# Fitting an antibody to the helices of VapC

A protein surface that mixes hydrophobic side chains, charged groups and exposed backbone poses an awkward chemical problem. A binder profits from covering the greasy parts, but pays for any polar group it strips of water and leaves without a partner. This site on the bacterial ribonuclease VapC presented that mixture to an antibody Fv.

Target sequence: MFIDASALVAILCAETGYVTLADHLRSSGRPITSAFAIFETVMALSRKNGLSVEDGETEVRRFLVSAGIAIVAIADDESQAALAAHARFGKGRGHPAQLNMGDCFAYACARTHDVPLLFVGDDFPRTDIRLATV

Starting Fv: VH: QVQLVQSGAEVKKPGASVKVSCKAFGYTNEFAHMHWVRQAPGQGLEWVGWIRLYIYLTNYAQKFQGRVTMTRDTSISTAYMELSRLRSDDTAVYYCARDELIDLENPIWGQGTMVTVSS VL: DIQMTQSPSSVSASVGDRVTIACRASESILIDLNWYQQRPGKAPQLLIYAGSRLASGVPSRFSGSGSGTDFTLTINSLQPEDFATYYCQQLIDVPNTFGGGTKLEIK

Predicted complex (target, then binder):
Amino acid sequence: MFIDASALVAILCAETGYVTLADHLRSSGRPITSAFAIFETVMALSRKNGLSVEDGETEVRRFLVSAGIAIVAIADDESQAALAAHARFGKGRGHPAQLNMGDCFAYACARTHDVPLLFVGDDFPRTDIRLATV
Amino acid sequence: QVQLVQSGAEVKKPGASVKVSCKAFGYTNEFAHMHWVRQAPGQGLEWVGWIRLYIYLTNYAQKFQGRVTMTRDTSISTAYMELSRLRSDDTAVYYCARDELIDLENPIWGQGTMVTVSS
Amino acid sequence: DIQMTQSPSSVSASVGDRVTIACRASESILIDLNWYQQRPGKAPQLLIYAGSRLASGVPSRFSGSGSGTDFTLTINSLQPEDFATYYCQQLIDVPNTFGGGTKLEIK
């Protein structure tokens, strides 16, 4: 299961509906995330909770260890998958999913590792990605 | 394994404040919330609020806004709930309950603290 | 605030009976609902989390079902220790409100 930044933020900030996300995460035998998702999560914690970048990174990394979430690399296979995702579902491509760059890389990592995606929002359900469904 | 032990019963006059403590014994995961829930005699459960244990953030029920303060002491695994401007309808058993963000099947409850408000 | 309505407020039953307790939310709470058992003079204890998942150590005669606004706790083949008060709680949004409770009494 690939854990998108949107899900990490929702759990860490105890946002509406986070219990369902936590239940899915707990049920995963091999949860993974990426460096890009960590970056996005830290930026969101800085905006929502007023944490410094350093404190936000510390908390996110402690959470990843506590939840058993492994960090996977973004290599050229992911860049190819992310570009393919953007071409089909990207913002400004005439598709209702309107994936931004972070979404395209979350999509890419989930595809290259052949795992479902855990997320918040309406964009990923409008694609063909396998979802960690609610 | 993990056990929550609350401070003892308190008798207060109207207008006073009370501070209830909740100490965790055993290994605890920092990624958790401490909830406070009260139960007036013969009544149901009423959610008062929570405190996030790893980043200081609180949420209180509207009914308690401005009268309740939840705090924690990271060094001794203890959470606190202070309720000010007490009135007779604040008479209740006050429970702390700890839940982890990921391990949803093991919320742990304290034994309860009776707070009696009478003149 | 999300209102949680429990029904019935009390039920009288015999050992071996099947009992169903309902909990209705005023708006969708997805599956973010816990069920608790409370015996007199004791703290509540978790029975069901996430709407339908059985908590560790809880007997399999307890089951939860539902999603959205309508949830059900079912107790199959009541035992003497099951006579207690039962509460639902929604966890989707603050305040994390409780139902009014259902007292299960021996007939």
């Amino acid at each position: 299961m690939f854990i998108d930044a949107s899900a990490l933020v929702a759990i860490l900030c105890a946002e509406t509906g986070y219990v369902t996300l936590a239940d899915h995460l707990r049920s995963s035998g091999r949860p993974i995330t990426s460096a890009f998702a960590i970056f996005e999560t830290v930026m969101a914690l800085s905006r929502k909770n007023g944490l410094s970048v350093e404190d936000g990174e510390t908390e996110v990394r402690r959470f990843l260890v506590s939840a058993g979430i492994a960090i996977v690399a973004i290599a050229d296979d992911e860049s190819q998958a992310a570009l393919a995702a953007h071409a089909r579902f990207g913002k400004g491509r005439g598709h209702p999913a309107q994936l931004n760059m972070g979404d395209c890389f979350a999509y890419a990592c989930a595809r290259t590792h052949d795992v479902p995606l855990l997320f918040v929002g309406d964009d990923f359900p409008r694609t063909d990605i396998r979802l960690a469904t609610v | 394994q993990v056990q929550l032990v609350q401070s003892g019963a308190e008798v207060k006059k109207p207008g006073a404040s009370v501070k209830v403590s909740c100490k965790a014994f055993g290994y605890t995961n920092e990624f958790a919330h401490m909830h406070w829930v009260r139960q007036a005699p013969g009544q149901g459960l009423e959610w008062v609020g929570w405190i996030r244990l790893y980043i200081y953030l609180t949420n209180y029920a509207q009914k308690f806004q401005g009268r309740v303060t939840m705090t924690r002491d990271t060094s001794i695994s203890t959470a606190y709930m202070e309720l000010s401007r007490l009135r007779s309808d604040d008479t209740a058993v006050y429970y702390c309950a700890r839940d982890e963000l990921i391990d949803l099947e093991n919320p742990i409850w304290g034994q309860g603290t009776m707070v009696t408000v009478s003149s | 605030d999300i209102q949680m309505t429990q029904s019935p407020s009390s039920v009288s039953a015999s050992v071996g009976d099947r009992v169903t307790i309902a909990c209705r939310a005023s708006e969708s709470i997805l599956i973010d609902l816990n069920w608790y058992q409370q015996r007199p003079g004791k703290a509540p204890q978790l029975l069901i989390y996430a709407g339908s998942r059985l908590a560790s150590g809880v007997p399999s005669r307890f089951s939860g079902s539902g999603s959205g606004t309508d949830f059900t706790l079912t107790i199959n083949s009541l035992q003497p220790e099951d006579f207690a008060t039962y509460y639902c709680q929604q966890l989707i949004d603050v305040p994390n409100t409780f139902g009014g409770g259902t007292k299960l009494e021996i007939k």

All structures and outcomes here were computed, so better and worse refer to predictions and not to measured affinities. H: and L: mark the binder's heavy and light chains, and target residues have no prefix. Numbering is sequential along each chain. Each variant was built from and compared with the reference, the best design up to that point.

## The heavy-chain CDR2 and CDR3 loops

With H:R52G and H:I102V in place, the binder was predicted to underperform the starting reference. H:R52 had hydrogen-bonded to the backbone of L12 and C13, while H:I102 had nestled among A22, L25, R26 and F63. The variant could not be placed reliably on the target. Both replacements shortened side chains that had been in contact, and neither could be blamed alone.

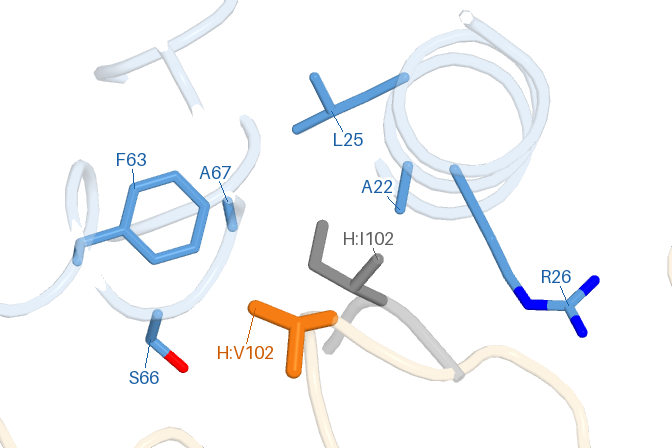
H:I102V beside A22, L25, R26 and F63, with the old side chain in gray, the new one in orange and target residues in blue. Each close-up shows one of several predicted models, with close polar atoms joined by dashes; only those that persist from model to model count as bonds in the text.

The predicted affinity conferred by H:L104N trailed that of the reference by a wide margin. This CDR-H3 leucine had rested on V19, A22 and D23 along a target helix. No dependable pose emerged for the variant, but asparagine is similar in size and much more polar, suggesting that this spot needed a hydrophobic partner.

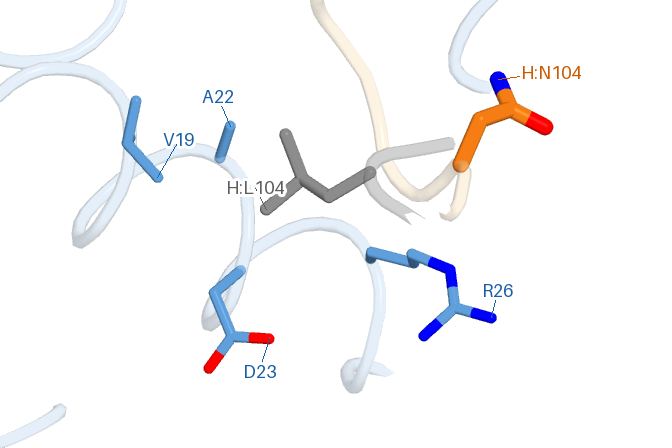
H:L104N, laid onto the earlier design's pose, near V19, A22, D23 and R26.

The outcome of H:R52L was a large gain in predicted binding. Leucine gave up arginine's hydrogen bonds to the L12 and C13 backbone but stayed against C13. Elsewhere, H:Y54 gained contact with E59 and H:I102 with I11. A compact, uncharged side chain may have been cheaper to bury and allowed the loops to settle closer. This variant became the reference.

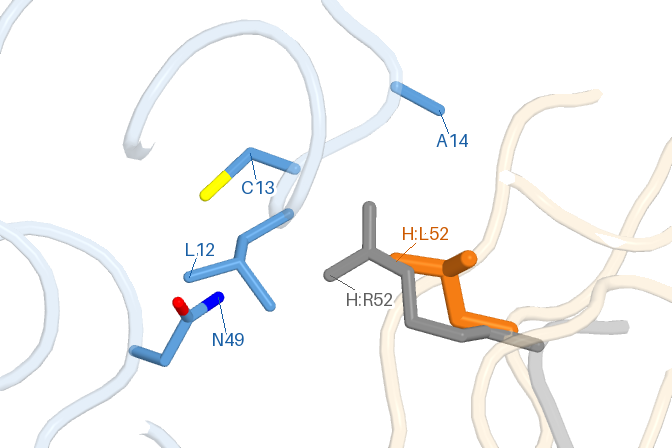
H:R52L near L12, C13, A14 and N49.

As a result of H:L57G, H:L101T and H:E105G, predicted affinity decreased. H:G57 lost the contact with C13 and only grazed N49. H:T101 reached I11 but no longer L12 or Y18, and H:G105 could not form glutamate's salt bridge to R26. Neighboring contacts shifted too, with H:I102 leaving I11 and A22 for A67. Lost hydrophobic cover and lost charge pairing were both plausible causes, and the reference stayed.

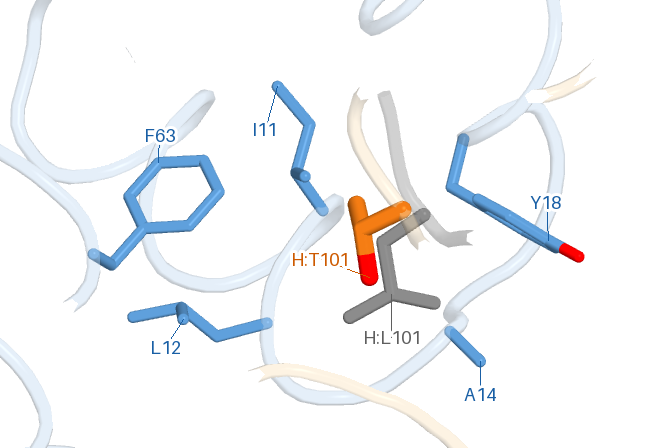
H:L101T among I11, L12, A14, Y18 and F63.

With H:D99L in place, the binder roughly matched the reference in predicted binding. Neither side chain at this CDR-H3 position held a steady contact with VapC, which may explain why removing a charge mattered little. Some contacts lapsed elsewhere, including that of H:L101 with Y18, and the replacement was not kept.

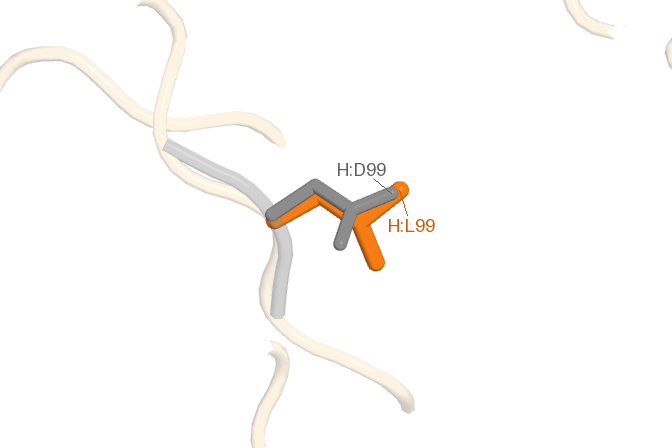
H:D99L, with no target residue close enough to be drawn.

## CDR-H1 and its neighbors

The modelled affinity conferred by H:F31W fell far below that of the reference. Phenylalanine had fitted between L12 and the helix carrying R62, F63 and S66. The variant yielded no trustworthy pose, so the cause was uncertain, but tryptophan's larger ring system may have exceeded the space available.

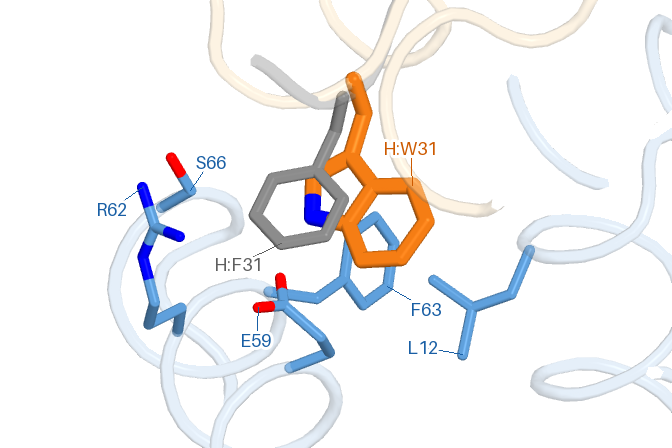
H:F31W near L12, E59, R62, F63 and S66.

The outcome of H:H33L with H:L57R was a large predicted gain in binding. H:L33 preserved histidine's contacts with A14 and Y18 while dropping its hydrogen bond to Y18. H:R57 still lay against C13 and added hydrogen bonds to the C13 backbone and to N49. A more hydrophobic partner for A14 and Y18 could have helped, as could the new polar links. Both replacements entered the reference.

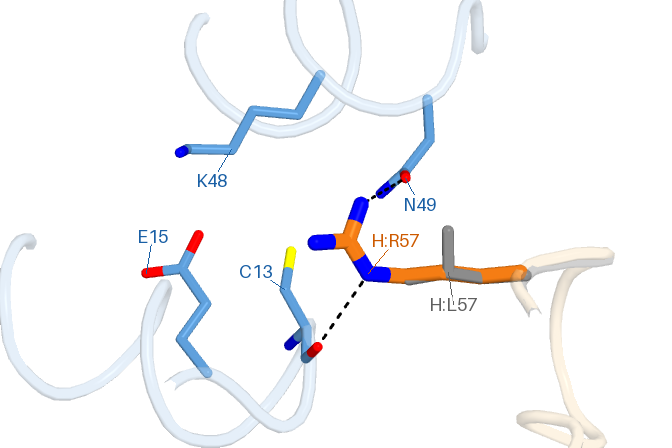
H:L57R beside C13, E15, K48 and N49.

## The target loop at T16 and the helix beyond it

As a result of L:I92Y, computed affinity increased. The backbone of this CDR-L3 residue already formed a hydrogen bond with the backbone of G17. Tyrosine retained it and also lay across T16 and G17, probably because a broad ring can approach closely where glycine leaves the surface open. The replacement was carried forward.

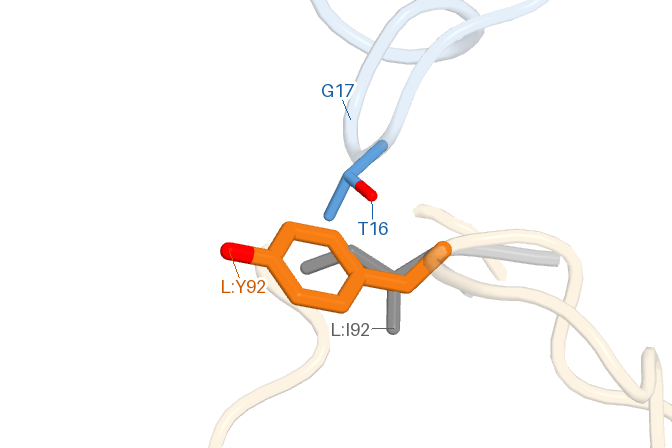
L:I92Y beside T16 and G17.

With H:L33Y and H:L104I in place, the binder was predicted to fall far short of the reference. H:Y33 hydrogen-bonded to Y18 but lost A14, while H:I104 kept D23 and lost A22. H:I102 also parted from A22, and H:L101 from Y18. Tyrosine's bulk or isoleucine's branching near the backbone could have disturbed the fit, but this variant did not separate them.

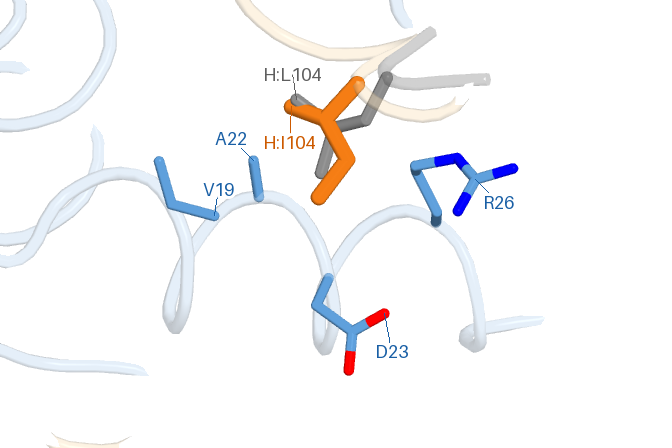
H:L104I near V19, A22, D23 and R26.

## The CDR2 loops at the rim

The expected affinity conferred by H:Y56G was about equal to that of the reference. Neither tyrosine nor glycine engaged the target consistently, so the ring appeared dispensable despite sitting in a binding loop. The reference kept its tyrosine.

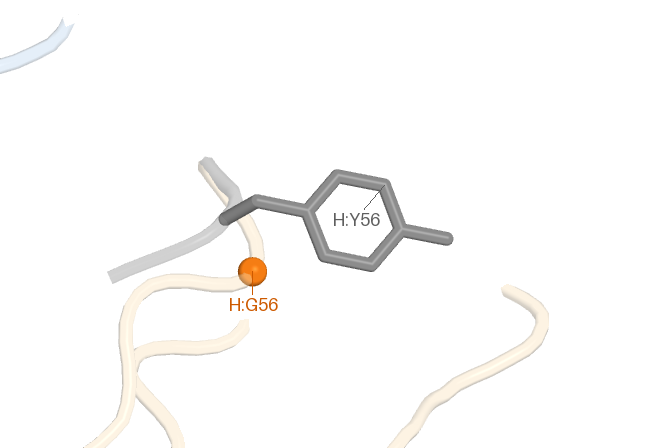
H:Y56G, with no target residue near enough to be shown.

The outcome of L:A50V was no real change in predicted binding. Both side chains touched D23, and extra hydrocarbon presumably offered little to a charged aspartate. Contacts of H:L101 with L12 and of L:I31 with D23 disappeared without evident cost. Alanine stayed.

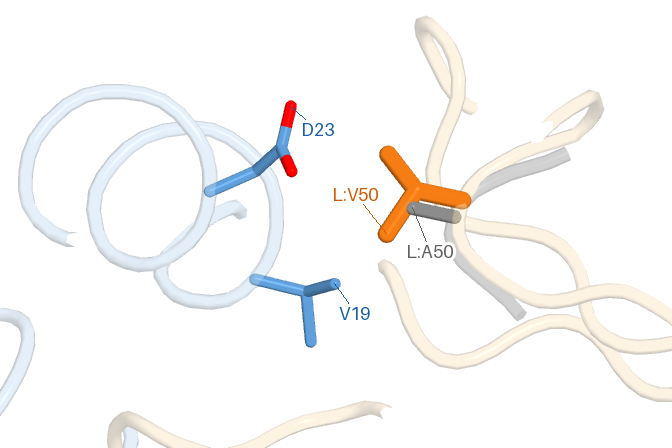
L:A50V beside V19 and D23.

After H:R57H, predicted affinity held. Histidine only brushed C13 and N49, giving up arginine's hydrogen bonds to them. Those bonds therefore seemed to contribute little, hinting that H:L33 mattered in the earlier paired gain, although H:H33L was never tested alone. Arginine remained in the reference.

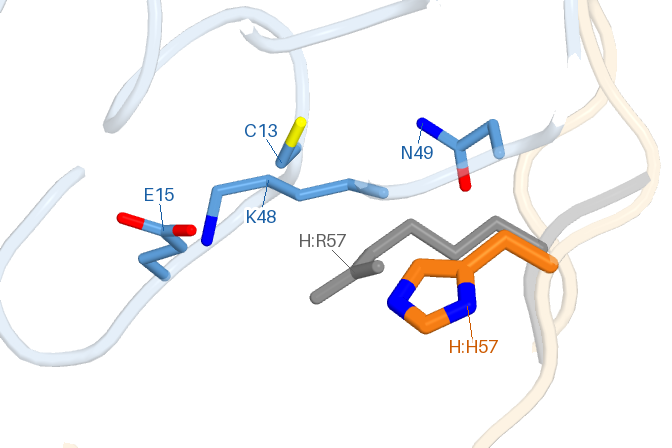
H:R57H near C13, E15, K48 and N49.

## CDR-H3 around R26

With H:D99H, H:D103F and H:P107L in place, the binder outperformed the reference in the predictions. H:F103 exchanged aspartate's salt bridge with R26 for close contact with R26 and S66. H:H99 skimmed Y18, and position H:107 had no lasting target contact before or after. An aromatic ring can suit an arginine, and H:E105 still supplied R26 with a countercharge, but no single replacement could claim the gain. All three were carried forward.

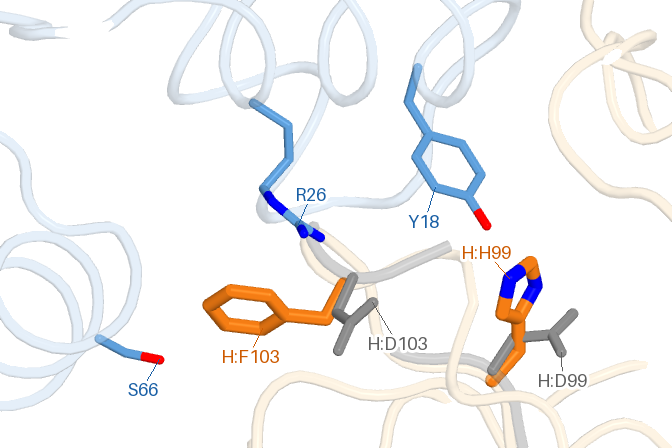
H:D103F and H:D99H with Y18, R26 and S66.

## The light-chain CDR1 and CDR3 loops

The predicted affinity conferred by L:D32R and L:D93S lagged far behind that of the reference. L:D32 had hydrogen-bonded to both the side chain and the backbone of T20, and arginine lost the backbone bond. T20 sat near the start of a helix, where exposed backbone amides generally favor a negative partner. L:S93, meanwhile, lost aspartate's hydrogen bond to T16 and scarcely reached it. Either replacement could have caused the drop, which also came with lost CDR-H3 contacts.

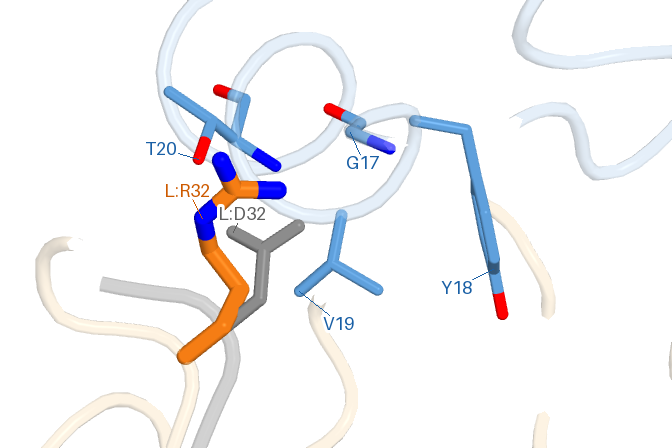
L:D32R beside G17, Y18, V19 and T20.

The outcome of L:Y92R was essentially unchanged binding in the model. Arginine covered T16 and G17 as tyrosine had and kept the backbone hydrogen bond, though H:I102 and L:I31 lost theirs to R26 and T20, respectively. Reach seemed to matter more here than aromatic character. Tyrosine was retained.

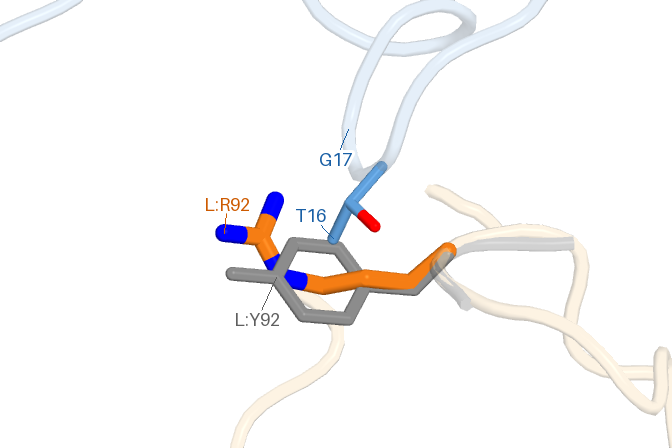
L:Y92R next to T16 and G17.

## The heavy-chain edges

With H:R57K and H:F103N, computed affinity held about level, and the reference stood. Lysine kept the hydrogen bond to the C13 backbone but not the one to N49. Asparagine lost S66 but touched and hydrogen-bonded to R26. Unless the two effects cancelled, neither arginine at H:57 nor a ring at H:103 was essential.

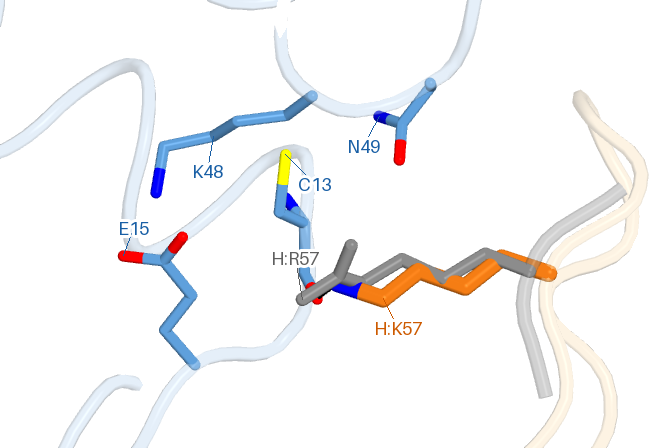
H:R57K near C13, E15, K48 and N49.

## The whole interface

The best design overall carried H:H33L, H:R52L, H:L57R, H:D99H, H:D103F, H:P107L and L:I92Y. It was predicted to bind far better than the start, with a confidently modelled interface.

Final Fv: VH: QVQLVQSGAEVKKPGASVKVSCKAFGYTNEFALMHWVRQAPGQGLEWVGWILLYIYRTNYAQKFQGRVTMTRDTSISTAYMELSRLRSDDTAVYYCARHELIFLENLIWGQGTMVTVSS VL: DIQMTQSPSSVSASVGDRVTIACRASESILIDLNWYQQRPGKAPQLLIYAGSRLASGVPSRFSGSGSGTDFTLTINSLQPEDFATYYCQQLYDVPNTFGGGTKLEIK

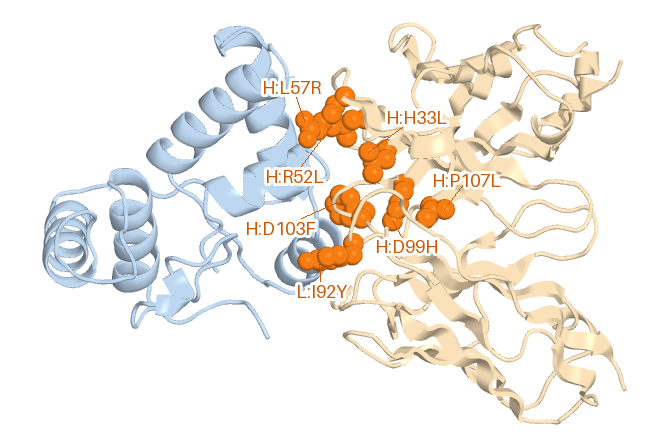
The final complex, with VapC in pale blue, the binder in pale orange and side chains that differ from the start as orange spheres.

The predictions favored a hydrophobic center built from closely fitted side chains: leucine at H:52 against C13, phenylalanine at H:31 between L12 and F63, and leucine at H:104 over V19 and A22. H:L33, H:L101 and H:I102 extended that surface, though they were tested only alongside other replacements. Around it, the favored designs kept acidic partners for T20, T16 and R26 at L:32, L:93 and H:105, and a long side chain at L:92 across T16 and G17. Positions H:56, H:57, H:99, H:103 and L:50 allowed more choice.

The models argued most directly against a larger ring at H:31, a polar amide at H:104 and arginine at H:52. Less directly, they disfavored trimming the CDR-H3 contacts, combining tyrosine at H:33 with isoleucine at H:104, and removing the light chain's aspartates at L:32 and L:93. At this site, a well-fitted nonpolar side chain could be worth more to predicted binding than an extra hydrogen bond.